# Reshaping a minibinder for a Helicobacter adenylyltransferase

A tryptophan in a loop is the landmark of this site on the probable nicotinate-nucleotide adenylyltransferase from Helicobacter. The binder was an 89-residue miniprotein. All structures and binding effects described here came from prediction, not measurement.

Target sequence: MQKRVGIFGGSFDPPHNGHLAIIQSAIKQLALDTLFIVPSFLNPFKNAFYFTPNTRLAWLEQITKNIDSKKCALSVLDFEVRQNAPTPTFKTLKHILNSYDFGTNARYFLLLGADNVESLPKWAEFSWLEKNVEFVIIPRNNYTIPKNYATLEFKEIAISATELRKMLELREYATLKKWIPQEILESVIKEANCKKEKH

Starting binder: NSEEEKERKKVFEDLKDLGRLYVEDEEKFKKTRKAYIKSLRESGNENAESIDIYLDMVVEEVKEYAGEGPEEAFKKAVPSLVDVMRSDV

In silico complex, binder last:
Amino acid sequence: MQKRVGIFGGSFDPPHNGHLAIIQSAIKQLALDTLFIVPSFLNPFKNAFYFTPNTRLAWLEQITKNIDSKKCALSVLDFEVRQNAPTPTFKTLKHILNSYDFGTNARYFLLLGADNVESLPKWAEFSWLEKNVEFVIIPRNNYTIPKNYATLEFKEIAISATELRKMLELREYATLKKWIPQEILESVIKEANCKKEKH
Amino acid sequence: NSEEEKERKKVFEDLKDLGRLYVEDEEKFKKTRKAYIKSLRESGNENAESIDIYLDMVVEEVKEYAGEGPEEAFKKAVPSLVDVMRSDV
């Protein structure tokens, strides 16, 4: 039985309804048996708020518990957080291949945003990645996807973590309800206020 | 966001230059690194600590491949930096 395994990396700083939509679309469209959600240790270039890795892991655990994924196993993977360092993508994938037995004919789908397609051939161990995963591109506004890449059929929800962090700074909480999953909304507001107090 | 992309590209080039300096002259690297991060802090750059962590990653990548020679070690570290400094959804 050929297993279909998805990998969705990101900062999730904070997680938002756009991420949920991607997860749900990927499970359905790729017929995934397993989806790994892999928060990064660090995201230095999205200013305003930097939520701790353990907080982001906990939020993703809460969100994924409520996703009706039917037969797909959702797994929040703490590998990159446990590295205590930025982690190149191929190391995460090798960890997955070494830690889980999905069979020799398993298919691996690496989800990445369209804004990363231009740099993708320059990533660490790109030749190994190209041999071991199928790239699945998440559409992003204003980014053209070359026709040789598979794409997720997905209308981008106009949500950015940068805008959400701005709304938190400006205390625009009513607007945040549209974008941040209800399960974590109070916690996100609380953690954002704690970050300001340490200022 | 075009301002965020400009900063990322600038920092990427700075980290690449520092990674090369590590390979060429480790003592000069230590001094230059300290001054670079201090300058970021003093300018109010909220990313100074995170940038210093990315630099640790560059040094560790260079060390991991040091047995293959300094030029090869540096060549291996740059693609890792490209990967980890990518934007995400």
């Amino acid at each position: 039985m050929q297993k279909r395994v998805g990998i969705f990396g990101g900062s999730f700083d904070p997680p938002h309804n756009g991420h949920l939509a991607i997860i749900q679309s990927a499970i359905k469209q790729l017929a995934l048996d397993t989806l790994f959600i892999v928060p990064s240790f660090l995201n230095p270039f999205k200013n305003a708020f930097y939520f701790t890795p353990n907080t982001r892991l906990a939020w993703l655990e809460q969100i994924t518990k409520n996703i009706d994924s039917k037969k797909c196993a959702l797994s929040v993977l703490d590998f990159e957080v446990r590295q205590n360092a930025p982690t190149p993508t191929f190391k995460t994938l090798k960890h997955i291949l070494n830690s889980y037995d999905f069979g020799t004919n398993a298919r691996y789908f690496l989800l990445l945003g369209a804004d990363n397609v231009e740099s993708l051939p320059k990533w660490a161990e790109f030749s190994w990645l190209e041999k071991n995963v199928e790239f699945v591109i998440i559409p992003r506004n204003n980014y053209t996807i070359p026709k040789n890449y598979a794409t997720l059929e997905f209308k981008e929800i106009a949500i950015s973590a940068t805008e959400l962090r701005k709304m938190l700074e400006l205390r625009e909480y009513a607007t945040l309800k549209k974008w941040i999953p209800q399960e974590i909304l109070e916690s996100v507001i609380k953690e954002a206020n704690c970050k300001k107090e340490k200022h | 966001n075009s301002e965020e992309e400009k900063e990322r590209k600038k920092v990427f080039e700075d980290l690449k230059d520092l990674g090369r300096l590590y390979v060429e002259d480790e003592e000069k690297f230590k001094k230059t690194r300290k001054a670079y991060i201090k300058s970021l802090r003093e300018s109010g750059n909220e990313n100074a600590e995170s940038i210093d962590i990315y630099l640790d990653m560059v040094v560790e990548e260079v060390k991991e491949y040091a047995g293959e020679g300094p030029e090869e070690a540096f060549k291996k570290a740059v693609p890792s930096l490209v990967d980890v400094m990518r934007s995400d959804v």

Each mutant was built on the baseline, the best design up to that point, and compared with it. Replacements were always in the binder and came in pairs, so individual credit is an inference.

## E to Y at position 7, P to T at position 79

The binder's E7, in helix 1, grazed target F45, while P79, in helix 4, lay against target A124 and shared a backbone hydrogen bond with it. These replacements were predicted to strongly disfavor binding. No reliable complex emerged, leaving the cause open.

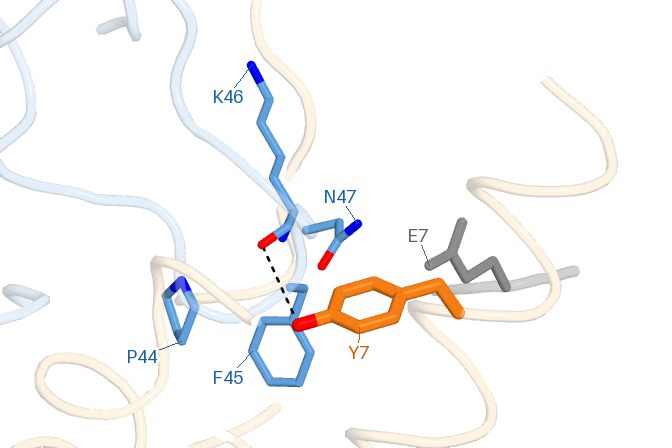
E to Y at position 7 near target F45 and K46, with the old side chain gray, the new one orange and target residues blue. In every panel, a dashed line is a polar contact in that particular model; a bond that most other predictions lack is treated as absent in the text.

## Y to A at position 54, S to F at position 87

In helix 3, the binder's Y54 covered target L42, P44 and P86. In its tail, S87 hydrogen-bonded to target D115 and N116. What this pair produced was weaker predicted binding. Alanine reached only P44, and phenylalanine rested against D115 without hydrogen-bonding to it. Lost nonpolar packing, a ring beside a carboxylate, or both could explain the decline.

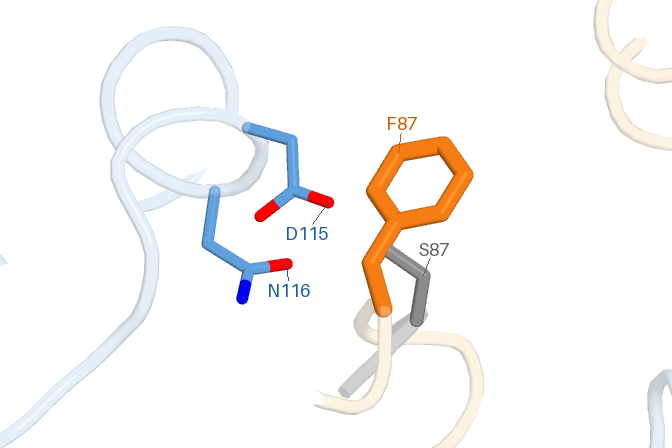
S to F at position 87 with target D115 and N116.

## I to R at position 53, S to R at position 87

The binder's I53, in helix 3, touched target L42 and P86, and S87 bonded to target D115 and N116. In a word, the prediction was worse, and by far. The mutant could not be placed with confidence. A charged arginine may have suited the nonpolar patch at position 53 poorly.

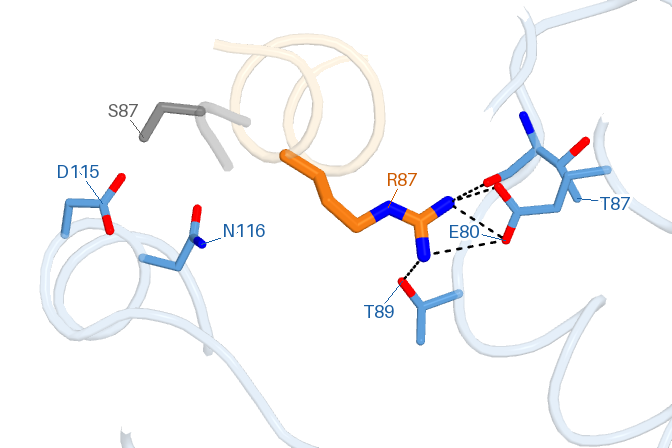
S to R at position 87 with target T89, D115 and N116.

## E to Y at position 46, M to E at position 85

The binder's loop residue E46 brushed target N47 and A48, and M85, in helix 4, leaned on target F45. The replacements heavily disfavored binding in the model, which found no dependable arrangement. Putting a carboxylate where methionine had met an aromatic ring was one plausible cost.

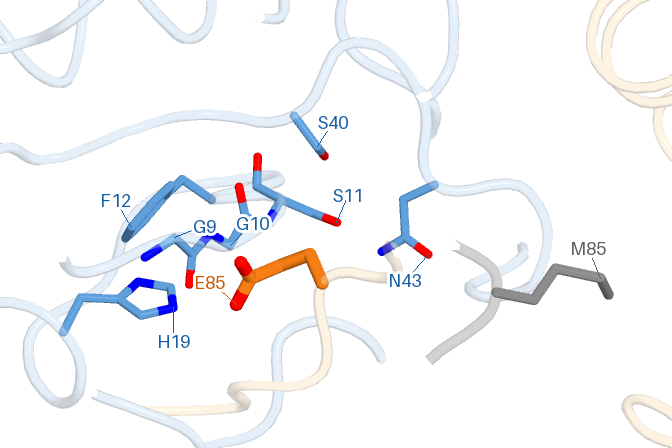
M to E at position 85, overlaid on the earlier design's pose, near target S11, F12 and N43.

## E to Q at position 64, D to T at position 83

The binder's E64, in helix 3, only skimmed target K91. D83, in helix 4, nestled against target P88, T89 and W123, hydrogen-bonding to the backbone and side chain of T89. The computed result was much weaker binding, with no trustworthy pose. Threonine, branched and uncharged, probably could not reproduce aspartate's bonds.

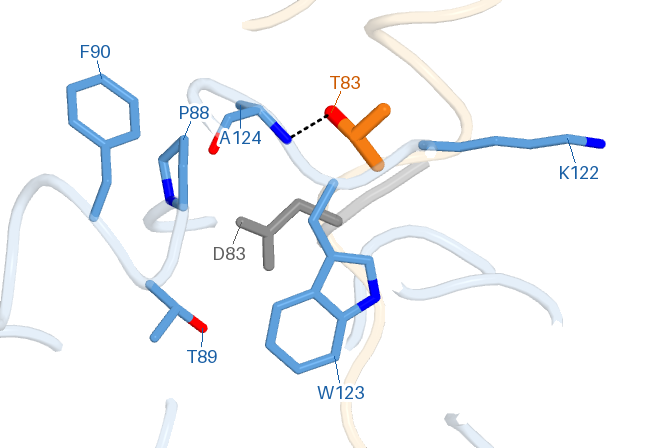
D to T at position 83 with target P88, T89 and W123.

## D to T at position 83, D to W at position 88

The binder's D83 bonded to target T89, while D88, in the tail, lay against target G10 and S11 and hydrogen-bonded to S11. The predicted verdict was far worse, again without a credible complex. The threonine was common to this mutant and the previous one, though tryptophan may also have crowded the S11 loop.

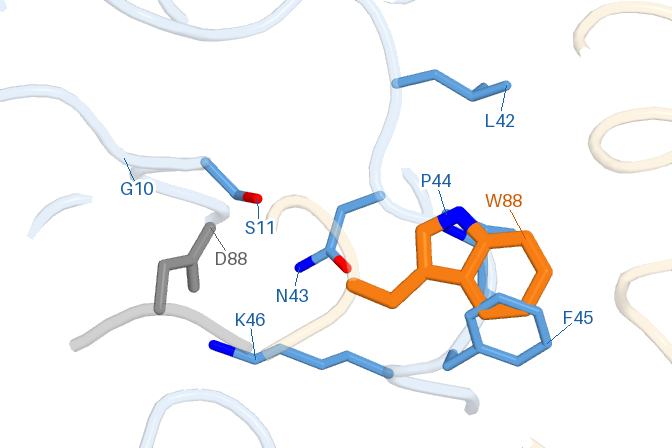
D to W at position 88, overlaid on the earlier design's pose, near target G10 and S11.

## S to K at position 87, V to I at position 89

The binder's S87 bonded to target D115 and N116. Its terminal V89 touched target I22 and made a backbone hydrogen bond to target H19. These replacements were predicted to strongly favor binding, and both entered the baseline.

Lysine kept the backbone bond to N116, lay along D115 and reached target Y143 with a hydrogen bond. Isoleucine retained valine's contacts and added target I138. Longer reach at both positions likely helped, despite the binder's R86 losing contact with N116.

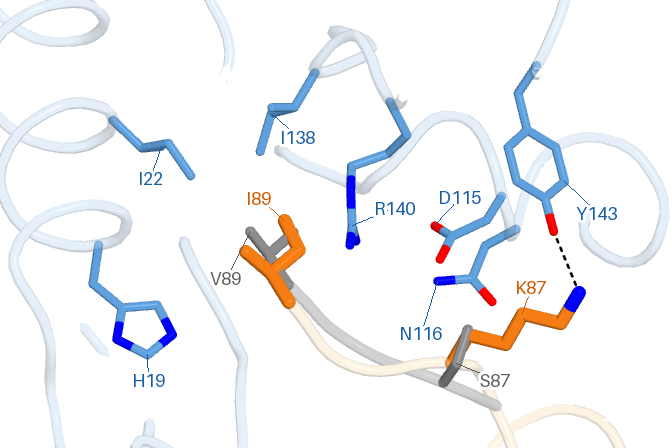
S to K at position 87 and V to I at position 89 with target I22, D115, I138 and Y143.

## E to K at position 61, K to Q at position 87

The binder's E61, in helix 3, formed a salt bridge with target K91, and K87 engaged target D115, N116 and Y143. What came of the pair was far weaker predicted binding and no secure placement. Lysine at 61 would be expected to repel K91, while glutamine removed a positive charge beside D115.

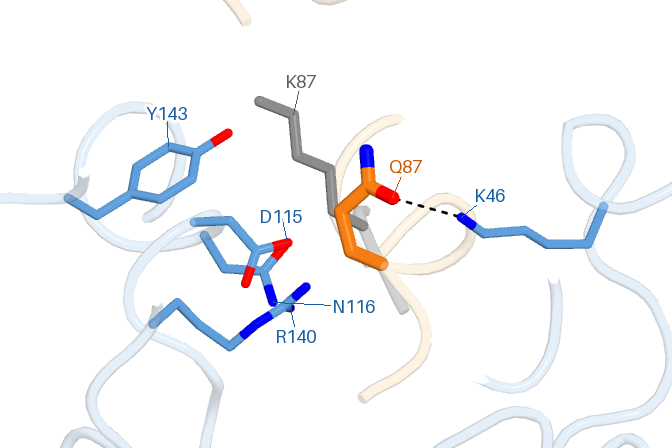
K to Q at position 87 with target D115, N116 and Y143.

## I to M at position 53, I to S at position 89

The binder's I53 met target L42 and P86, and I89 sat against target I22 and I138. Summed up in a word, the prediction was worse. Methionine traded P86 for target F41, and serine left both isoleucines to hydrogen-bond with target R140. That polar bond apparently did not repay the lost packing.

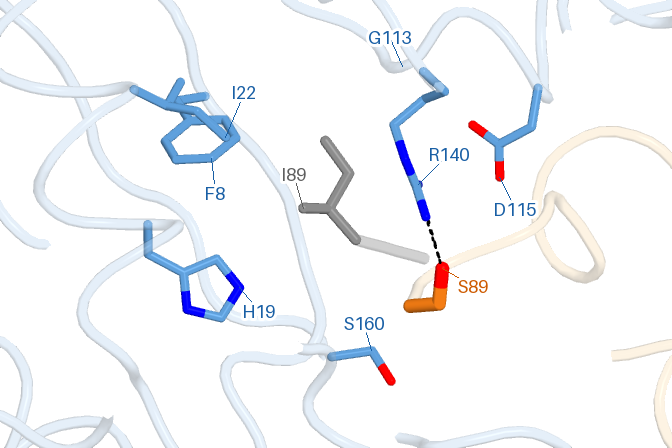
I to S at position 89 with target H19, I22 and R140.

## S to H at position 80, D to E at position 83

In helix 4, the binder's S80 lightly touched target P88 and A124, and D83 bonded to target T89. The replacements sharply disfavored modelled binding, leaving the pose uncertain. Glutamate preserved the charge, so its extra length may have mattered, as may histidine's bulk.

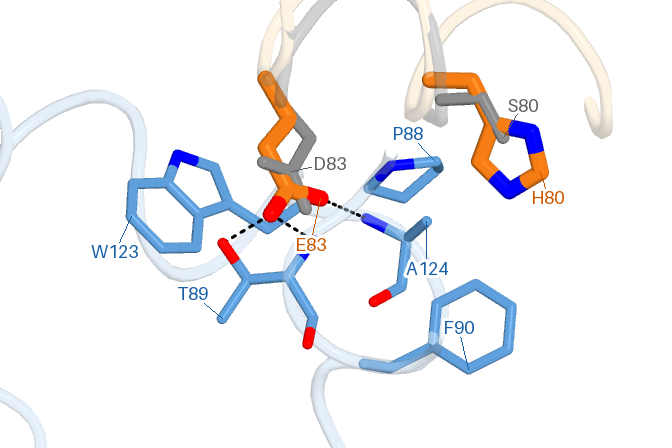
S to H at position 80 and D to E at position 83 with target P88, T89 and A124.

## N to A at position 47, I to Q at position 53

In helix 3, the binder's N47 touched target K46 and hydrogen-bonded to the backbone of the target's own N47. The binder's I53 contacted target L42 and P86. This pair gave much weaker predicted binding. Alanine merely touched target A48, glutamine kept only L42, and the binder's D88 lost its packing against target S11. A polar amide on the nonpolar patch was a plausible liability.

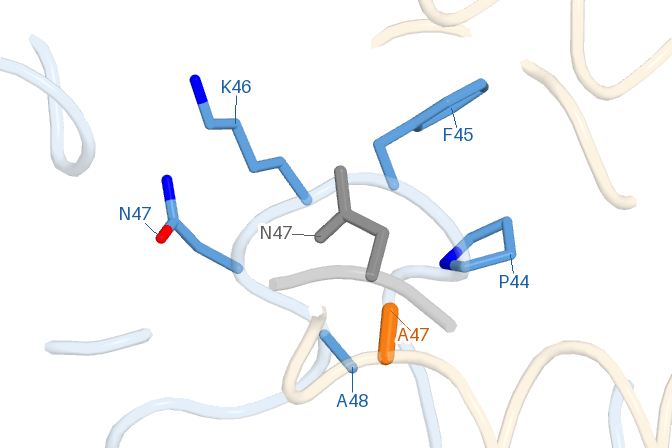
N to A at position 47 with target K46, N47 and A48.

## M to F at position 57, P to A at position 79

The binder's M57, in helix 3, touched target P86, and P79 rested on target A124. The one-word prediction was better, and both replacements joined the baseline. Phenylalanine spanned target P86 and P88, while alanine gave up the packing on A124 but kept the backbone bond. Aromatic rings stack well on prolines, making phenylalanine the likelier contributor.

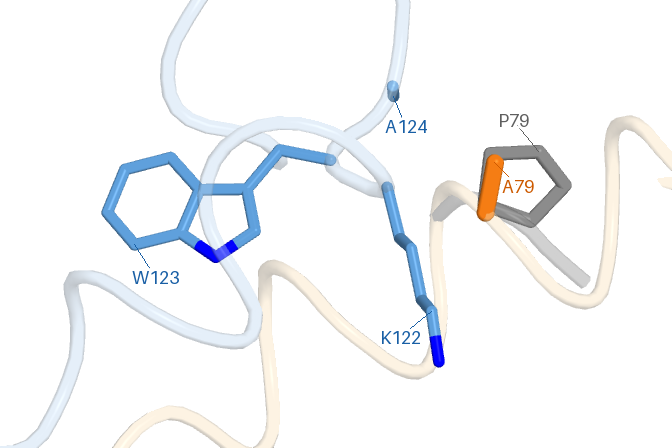
P to A at position 79 with target K122, W123 and A124.

## E to P at position 4, D to Q at position 83

The binder's E4, in helix 1, touched target F45 and hydrogen-bonded to target T162, while D83 bonded to target T89. These replacements were predicted to disfavor binding. Proline made no lasting contact. Glutamine kept aspartate's packing and its bond to the T89 backbone, but lost the bond to the T89 side chain. The missing hydrogen bonds seemingly outweighed some packing gained elsewhere.

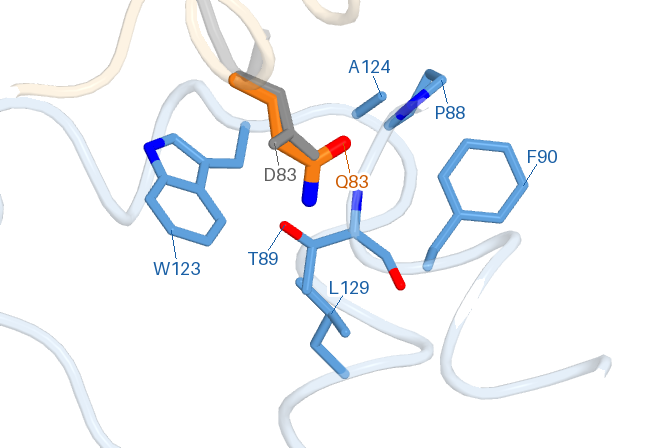
D to Q at position 83 with target P88, T89 and W123.

## K to E at position 87, D to G at position 88

The binder's K87 engaged target D115, N116 and Y143, and D88 bonded to target S11. What the mutant produced was weaker computed binding. Glutamate retained only the backbone bond to N116, and glycine abandoned S11, just brushing target R140. Repulsion from D115 and a looser tail were likely costs, although nearby binder residues gained packing.

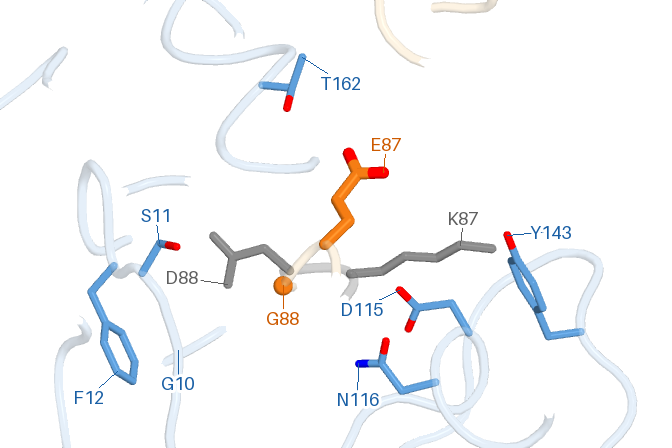
K to E at position 87 and D to G at position 88 with target S11, D115 and Y143.

## E to D at position 7, E to S at position 64

In this baseline, the binder's E7 touched target K46, and E64 formed a salt bridge with target K91. The prediction, in a word, was neutral, and the baseline stayed. Neither new residue held a steady contact, suggesting that the old ones contributed little, perhaps because the binder's E61 also paired with K91.

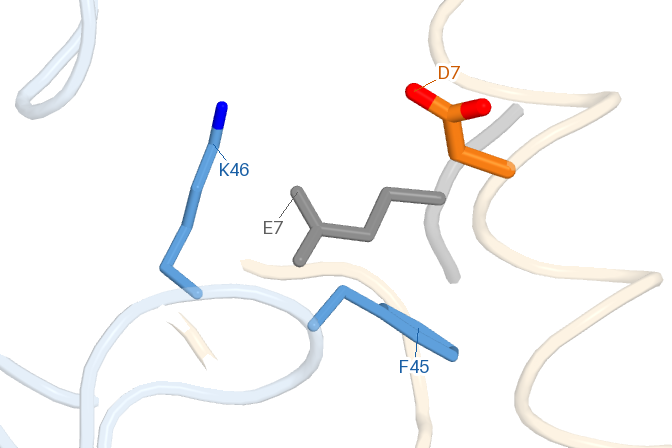
E to D at position 7 with target F45 and K46.

## R to H at position 86, I to V at position 89

The binder's R86, in the tail, hydrogen-bonded to target T89 and lay against target W123. I89 touched target I22, I138 and R140, with a backbone bond to target H16. The replacements disfavored predicted binding. Histidine shifted to target N116 and S119, and valine to target F8. The binder's K87 left target D115 and Y143 for a salt bridge with target E80. The shorter side chains appeared to let the tail slip out of position.

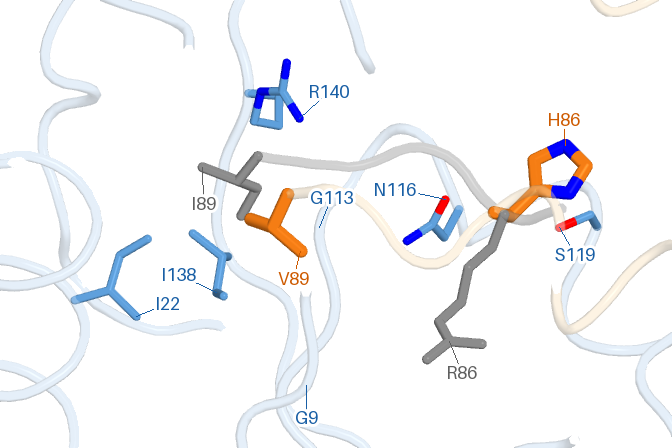
R to H at position 86 and I to V at position 89 with target I22, N116, S119 and I138.

## E to N at position 7, R to Q at position 8

In helix 1, the binder's E7 touched target K46, and R8 leaned on target F45. The pair left predicted binding essentially unaltered and was not kept. Asparagine lost K46, which formed a salt bridge with the binder's D88, and glutamine still met F45. Neither original charge seemed essential.

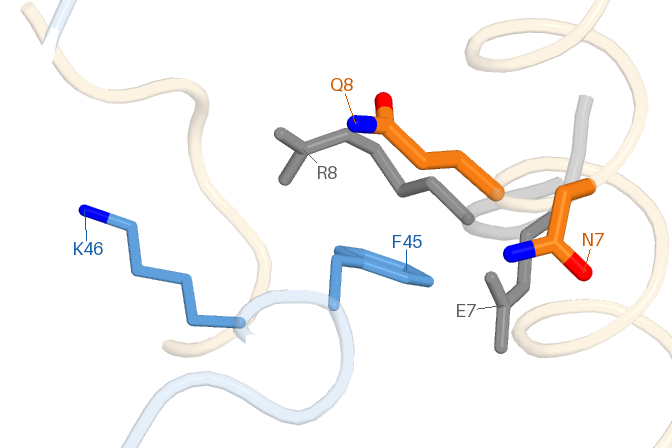
E to N at position 7 and R to Q at position 8 with target F45 and K46.

## E to P at position 46, N to A at position 47

The binder's E46 grazed target N47, and the binder's N47 hydrogen-bonded to the backbone of target F45, K46 and A48. The predicted effect was best called neutral, so the baseline stood. Proline made only glancing contact, and alanine exchanged the hydrogen bonds for packing against F45. This tolerance cast suspicion on glutamine at 53 in the earlier mutant carrying this alanine, although the baselines differed.

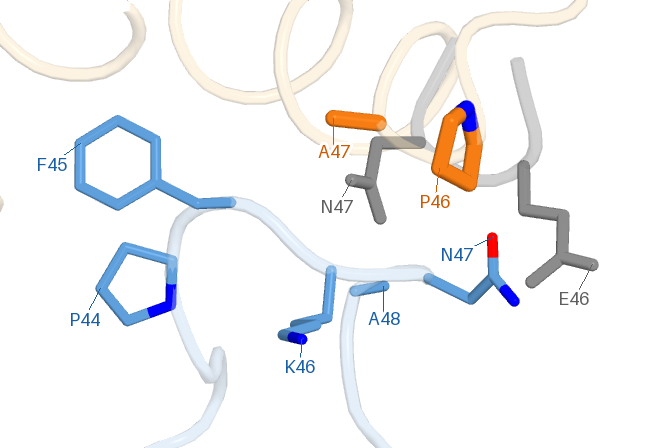
E to P at position 46 and N to A at position 47 with target F45, K46 and N47.

## The resulting design

The best design carried M to F at position 57, P to A at position 79, S to K at position 87 and V to I at position 89. It was predicted to bind far better than the start, with a confidently modelled interface.

Final binder: NSEEEKERKKVFEDLKDLGRLYVEDEEKFKKTRKAYIKSLRESGNENAESIDIYLDFVVEEVKEYAGEGPEEAFKKAVASLVDVMRKDI

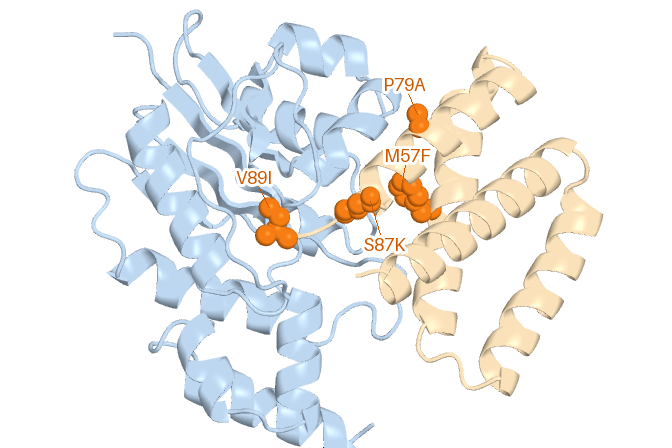
The whole final complex, with the target pale blue, the binder pale orange and side chains that differ from the start as orange spheres.

## What the predictions favored

The predictions favored a binder anchored through helix 4 and its tail. Aspartate suited position 83, bonding to target T89 beside target W123, and every mutant that replaced it fared worse. The preferred tail had arginine at 86 against those same target residues, lysine at 87 by target D115 and Y143, aspartate at 88 on target S11, and isoleucine at 89 against target I22 and I138.

On helix 3, the models favored isoleucine at 53, tyrosine at 54 and phenylalanine at 57 over the target's nonpolar L42, P44, P86 and P88, with glutamate at 61 facing target K91. Binder positions 7, 8, 46, 47 and 64 tolerated some replacements.

Subject to the pairing of every change, the predictions argued against polar side chains at 53 or 89, charge reversal at 61 or 87, an acid at 85, and either resizing or neutralizing the aspartate at 83.